The target was a bacterial acylphosphatase, a small enzyme that hydrolyses acyl phosphates. Its site combined a glycine-rich loop, the adjoining helix and a second loop bearing two leucines.

Target sequence: MKTGMHCVIYGRVQGVGFRQSTQKKAQALGVGGWVRNCENGSVELVAAGEQVAVQALVDWLEQGPLLAEVTQLEINPLTHFESFETFKVMAD

Starting antibody Fv: VH: QVQLQESGPGLVKPSETLSLTCTVSGGSISKYLLSWIRQPPGKGLEWIGYINYSGSTKYNPSLRSRVTISVDTSKNQFSLKLSSVTAADTAVYYCARDSGISPDLPLAEVIWGQGTMVTVSS VL: DIQMTQSPSSLSASVGDRVTITCQASQDIVMYSNWYQQKPGKAPKLLIYDDDDLYTGVPSRFSGSGSGTDFTFTISSLQPEDIATYYCQQVSETSITFGLGTKVDIK

This is the structural model for those sequences.
Amino acid sequence: MKTGMHCVIYGRVQGVGFRQSTQKKAQALGVGGWVRNCENGSVELVAAGEQVAVQALVDWLEQGPLLAEVTQLEINPLTHFESFETFKVMAD
Amino acid sequence: QVQLQESGPGLVKPSETLSLTCTVSGGSISKYLLSWIRQPPGKGLEWIGYINYSGSTKYNPSLRSRVTISVDTSKNQFSLKLSSVTAADTAVYYCARDSGISPDLPLAEVIWGQGTMVTVSS
Amino acid sequence: DIQMTQSPSSLSASVGDRVTITCQASQDIVMYSNWYQQKPGKAPKLLIYDDDDLYTGVPSRFSGSGSGTDFTFTISSLQPEDIATYYCQQVSETSITFGLGTKVDIK
Repeated sequence: MKTGMHCVIYGRVQGVGFRQSTQKKAQALGVGGWVRNCENGSVELVAAGEQVAVQALVDWLEQGPLLAEVTQLEINPLTHFESFETFKVMAD
Repeated sequence: QVQLQESGPGLVKPSETLSLTCTVSGGSISKYLLSWIRQPPGKGLEWIGYINYSGSTKYNPSLRSRVTISVDTSKNQFSLKLSSVTAADTAVYYCARDSGISPDLPLAEVIWGQGTMVTVSS
Repeated sequence: DIQMTQSPSSLSASVGDRVTITCQASQDIVMYSNWYQQKPGKAPKLLIYDDDDLYTGVPSRFSGSGSGTDFTFTISSLQPEDIATYYCQQVSETSITFGLGTKVDIK
């Protein structure tokens, strides 16, 4: 079953390898989408793929990479989403 | 301008505890990630550990059994204790303050102390 | 524990040369890299974070890239003030490890 999620991650989440680690995690799970840094200090992403794989990625976002401190995680299921072949780190 | 300064004994006897303090001036330690790093003479850098803004610590696995990092917010200081030292613990010790949680600004800021030499010798 | 193999251990190049330094991690787990410059008697300075992002105030001749557990640092045109030792740092979910350093000198 395919699903899509839009997530915004708050806390100490920029400059701690969050985007790069998310890309590598998504690639290992076979999840497509993108991730970027926001000007307000948050990280924003879209993830699409098999429901179990997308959920595994979203579960990982609660902790993030070692030096991250996630204080809030917004998760919004997408009713309409593109198919992505890869997971990309977007330019700011 | 924020500055970090390491202080403590420059000479420590084998089997004793190395104890260092990092004093922060011109800024706060609250809500920041606070780290210790060392460098043996003529060698590379070795991460020792950190204490984060929730009070949780993480230590280098090779040192974990001997390391304690603590914070004294009333003195704007954080400290390193390394127990049961040997000559292999001789190094320049650095403290560092990494960026904290900033709801307003996304800027990362990493500030290192100048380092202090600690020699372990009889 | 994760070891970082940094290559070369030293190099000598002319002003204006392109310099490339590599690091490879001993384990295939999720990680990213940072790169530091250290001059004698000074604390290290962060140059590159998150594999390829330039730290504030760092000249654009410095760059980095990463793929899996292989990381690369480049000085596009070596300058006299770039004489230093350069360290990679990996940050994984389990640990933080530095490479042994690369001493860069001018011919």

Binder residues are marked HC (heavy chain) or LC (light chain) and numbered sequentially along each chain; unmarked residues are the target's. Every structure and binding effect was predicted by computer, not measured. Each round was compared with the working design, the best found so far.

## Round 1

LC Asp51Tyr replaced a CDR-L2 residue that rested against Gln20 and formed a salt bridge with Lys24. Predicted affinity fell sharply. No reliable pose emerged, perhaps because the ring was too bulky for this spot beside the helix.

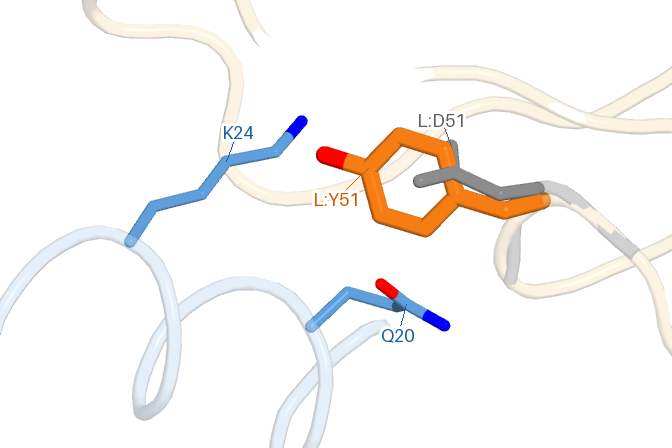
LC Asp51Tyr overlaid on the earlier pose near Gln20 and Lys24, with the old side chain gray, the new one orange and target residues blue. Each close-up shows one of several predicted models, with close polar atoms joined by dashes; only those that persist from model to model count as bonds in the text.

## Round 2

HC Pro103Arg, HC Leu105Phe and LC Val91Ile came together. In CDR-H3, the proline grazed Asn40 and the leucine had no consistent contact; the valine lay against Leu66 and Leu67.

The trio was predicted to be beneficial and entered the working design. The HC positions stayed peripheral, and LC Ile91 packed only on Leu66. CDR-L1 contacts shifted, with LC Asp28 gaining a salt bridge to Lys24, but no single substitution could be credited.

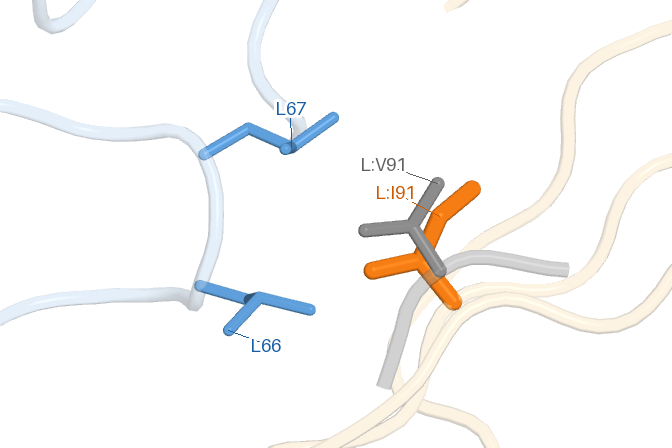
LC Val91Ile beside Leu66 and Leu67.

## Round 3

LC Tyr32Ser was paired with LC Asp51Glu. The tyrosine hydrogen-bonded to the Val16 backbone and covered Val16, Gly17 and Gln20, while the aspartate now touched only Gln20. Predicted affinity was far lower, and the complex could not be modelled with confidence. Serine probably could not fill the ring's space, though either change might have been responsible.

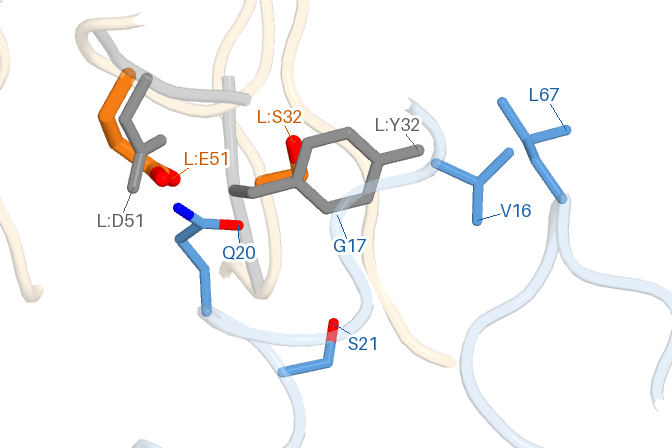
LC Tyr32Ser and LC Asp51Glu overlaid on the earlier pose near Val16, Gly17 and Gln20.

## Round 4

HC Gly100His, HC Ser102Asp and LC Ser95Glu altered three lightly engaged residues. The glycine brushed Arg12 and Gln14, the HC serine Gly11, Arg12, Asn40 and Gly41, and the LC serine Leu66. The set was predicted to be strongly deleterious. With no dependable pose the cause was unclear, although small residues may have left CDR-H3 room to follow the target's loop.

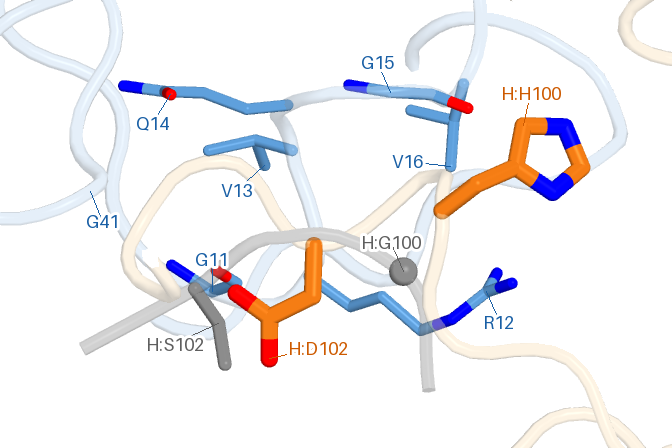
HC Gly100His and HC Ser102Asp overlaid on the earlier pose along Gly11 to Val16.

## Round 5

LC Asp28Tyr replaced the salt-bridge partner of Lys24, and LC Ile96Arg a CDR-L3 residue nestled against Leu66 and Leu67. Predicted affinity dropped steeply, and the binder's placement became uncertain. Losing an ion pair or putting a charge against two leucines could each explain this.

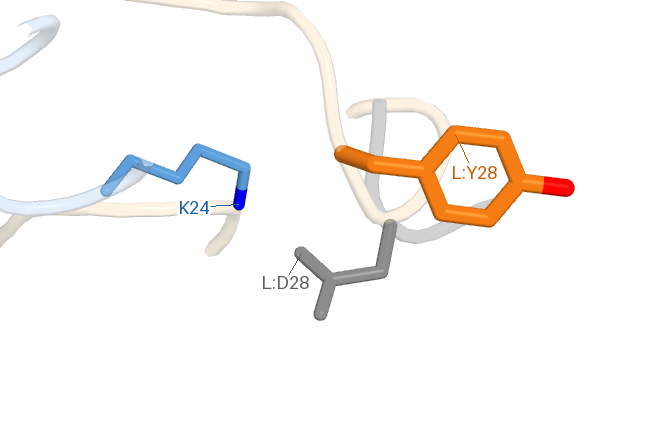
LC Asp28Tyr overlaid on the earlier pose near Lys24.

## Round 6

LC Asp51Glu was tested alone, lengthening the side chain next to Gln20 by one carbon. This was predicted to be highly deleterious and gave no trustworthy pose. Because the charge was preserved, length or geometry probably mattered. Round 3 therefore could not establish the value of LC Tyr32.

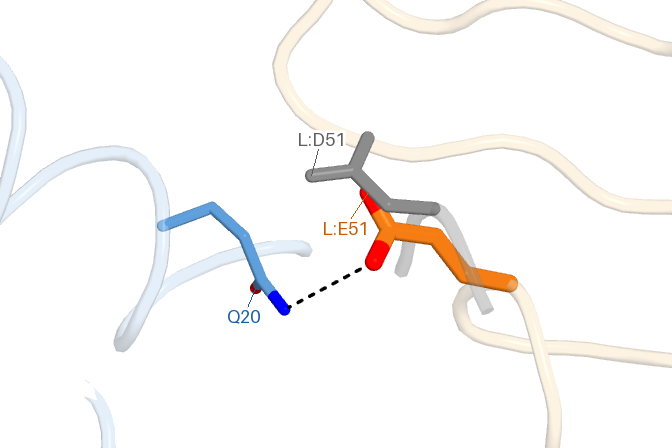
LC Asp51Glu beside Gln20.

## Round 7

HC Tyr53Arg changed a CDR-H2 residue lying against Glu69, and LC Ser95Thr one that skimmed Leu66. Predicted affinity rose, and both were carried forward.

HC Arg53 kept the packing and added a salt bridge to Glu69, which also gained a hydrogen bond from the HC Ser54 backbone. The threonine remained marginal. Charge pairing was the likelier explanation, though the substitutions were not tested separately.

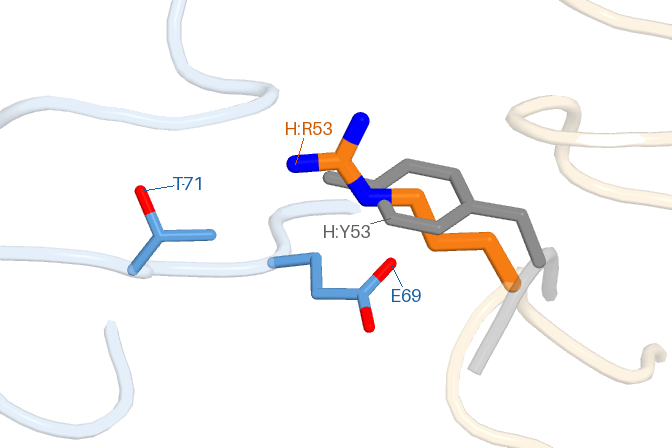
HC Tyr53Arg near Glu69 and Thr71.

## Round 8

LC Val30Ala accompanied LC Asp51Asn. The valine's backbone hydrogen-bonded to Lys24, and the aspartate lightly touched Gln20. Together they left predicted affinity much lower.

Neither new residue held a steady contact, and CDR-H2 lost packing on Leu66 and hydrogen bonds to Glu69. Such distant losses suggested that the binder had shifted, though either substitution could have caused it.

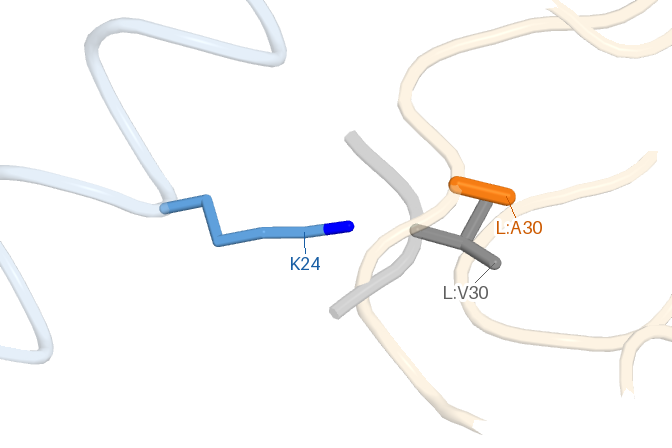
LC Val30Ala near Lys24.

## Round 9

LC Ile96Asn revisited the side chain packed against Leu66 and Leu67. Predicted affinity fell a long way, and no convincing pose was found. Asparagine is polar, as was the arginine of round 5, so the leucines probably needed a hydrophobic partner.

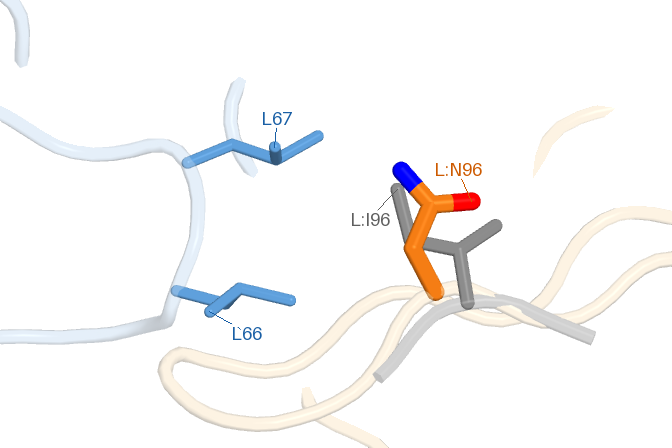
LC Ile96Asn overlaid on the earlier pose near Leu66 and Leu67.

## Round 10

HC Ser99Tyr enlarged a CDR-H3 residue whose backbone hydrogen-bonded to Arg12. The change was predicted to be severely deleterious, leaving the pose unresolved. Tyrosine could in principle make the same bond, so its bulk may have displaced the loop.

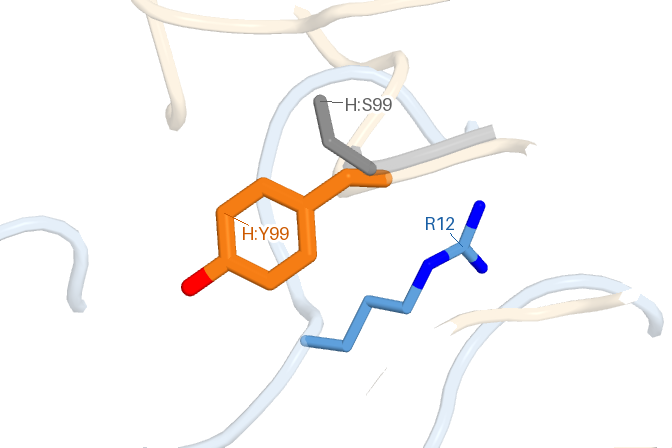
HC Ser99Tyr overlaid on the earlier pose near Arg12.

## Round 11

HC Asp98Tyr replaced a residue that held Arg12 through a salt bridge and a backbone hydrogen bond. Predicted affinity was higher, and the tyrosine joined the working design.

It packed on Gly15 and hydrogen-bonded to that residue's backbone. Arg12 found a new partner in HC Asn52, while HC Tyr50 lost its packing on Leu66. Glycine leaves the backbone accessible to a ring, and this fit apparently outweighed the lost salt bridge.

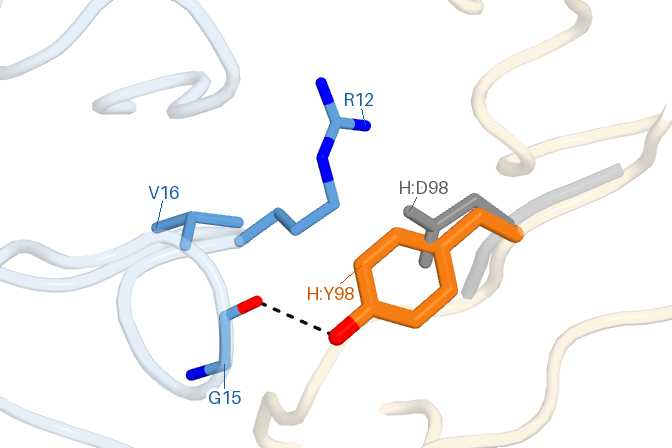
HC Asp98Tyr among Arg12, Gly15 and Val16.

## Round 12

LC Tyr32Ala removed the ring that covered Val16, Gly17 and Gln20 and the hydroxyl bonded to the Val16 backbone. Predicted affinity was markedly lower. Alanine only grazed Gly17, and the LC Gly68 backbone lost its bond to Lys24. Made alone, this change pointed to the tyrosine as an anchor.

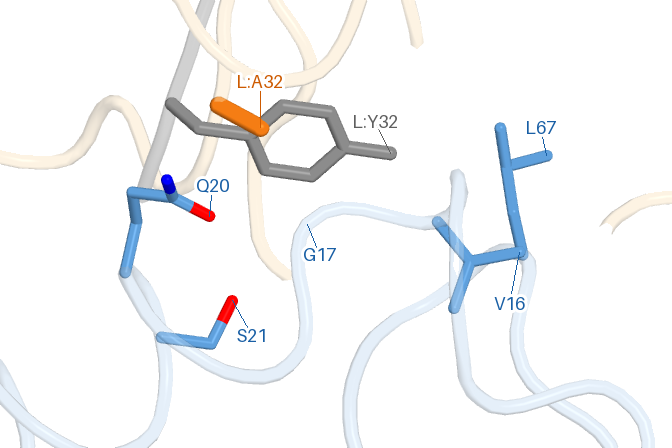
LC Tyr32Ala near Val16, Gly17 and Gln20.

## Round 13

LC Asp50His altered a residue that packed on Gly15, hydrogen-bonded to the Gly15 and Gly17 backbone, and reached Gln20 through its own backbone. Predicted affinity plunged, with no credible pose. A carboxylate suits a loop lined with backbone NH groups, and the larger, mostly uncharged histidine probably could not replace it.

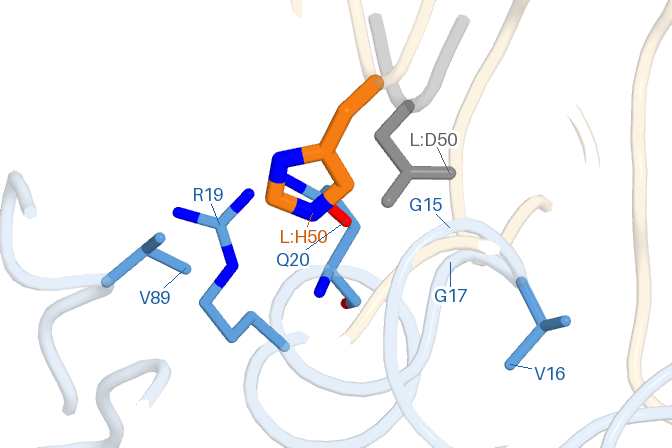
LC Asp50His overlaid on the earlier pose near Gly15, Gly17, Arg19 and Gln20.

## Round 14

HC Leu107Glu changed a residue with no lasting target contact, and LC Val30Ile one whose backbone bonded to Lys24. The pair was predicted to be neutral and was not kept.

The glutamate made no steady contact either, and isoleucine preserved the bond. HC Tyr50 regained packing on Leu66 while HC Arg53 lost its packing on Glu69, changes that may have offset each other.

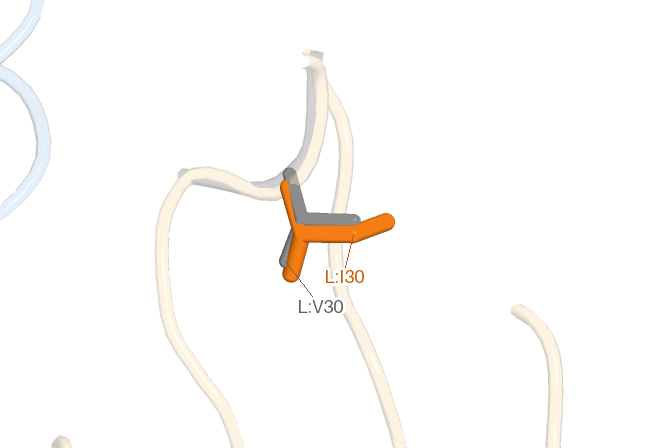
LC Val30Ile, with no target residue close enough to be drawn.

## Round 15

LC Tyr32Met and LC Asp51His replaced the ring bonded to the Val16 backbone and the aspartate resting on Gln20. Predicted affinity fell substantially.

Methionine packed on Gly15, Val16, Gly17 and Leu67 but made no hydrogen bond; histidine still touched Gln20. HC contacts around Arg12, Leu66, Leu67 and Glu69 rearranged. Packing alone may not have replaced the tyrosine's bond, though enlarging LC position 51 could also explain the result.

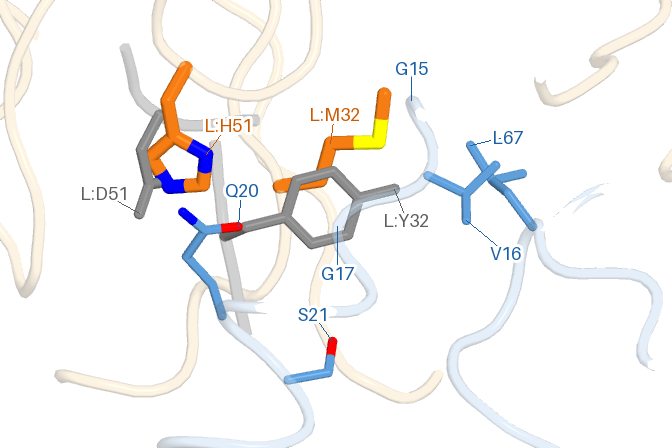
LC Tyr32Met and LC Asp51His near Gly15, Val16, Gly17, Gln20 and Leu67.

## The final design

The best design came from round 11. It carried HC Tyr53Arg, HC Asp98Tyr, HC Pro103Arg, HC Leu105Phe, LC Val91Ile and LC Ser95Thr. Its interface was modelled confidently, and its predicted affinity was far higher than at the start.

Final sequence: VH: QVQLQESGPGLVKPSETLSLTCTVSGGSISKYLLSWIRQPPGKGLEWIGYINRSGSTKYNPSLRSRVTISVDTSKNQFSLKLSSVTAADTAVYYCARYSGISRDFPLAEVIWGQGTMVTVSS VL: DIQMTQSPSSLSASVGDRVTITCQASQDIVMYSNWYQQKPGKAPKLLIYDDDDLYTGVPSRFSGSGSGTDFTFTISSLQPEDIATYYCQQISETTITFGLGTKVDIK

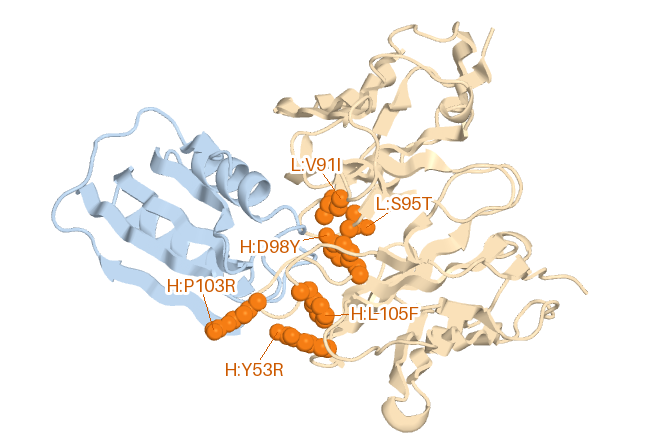
The final complex, with the target pale blue, the binder pale orange and substituted side chains as orange spheres.

## What the target wanted

The predictions favored engaging the exposed backbone from Gly15 to Gly17 with tyrosines at HC 98 and LC 32 and an aspartate at LC 50. Leu66 and Leu67 suited hydrophobic partners, especially LC Ile96. Around this core, the models paired opposite charges: HC Arg53 with Glu69, LC Asp28 with Lys24, LC Asp53 with Arg19 and LC Glu93 with Lys25.

The predictions argued against bulk at HC 99, polar residues at LC 96, and replacing LC Tyr32 or LC Asp50. They also favored keeping LC Asp51 despite its modest contacts, since even glutamate was predicted to be strongly deleterious there.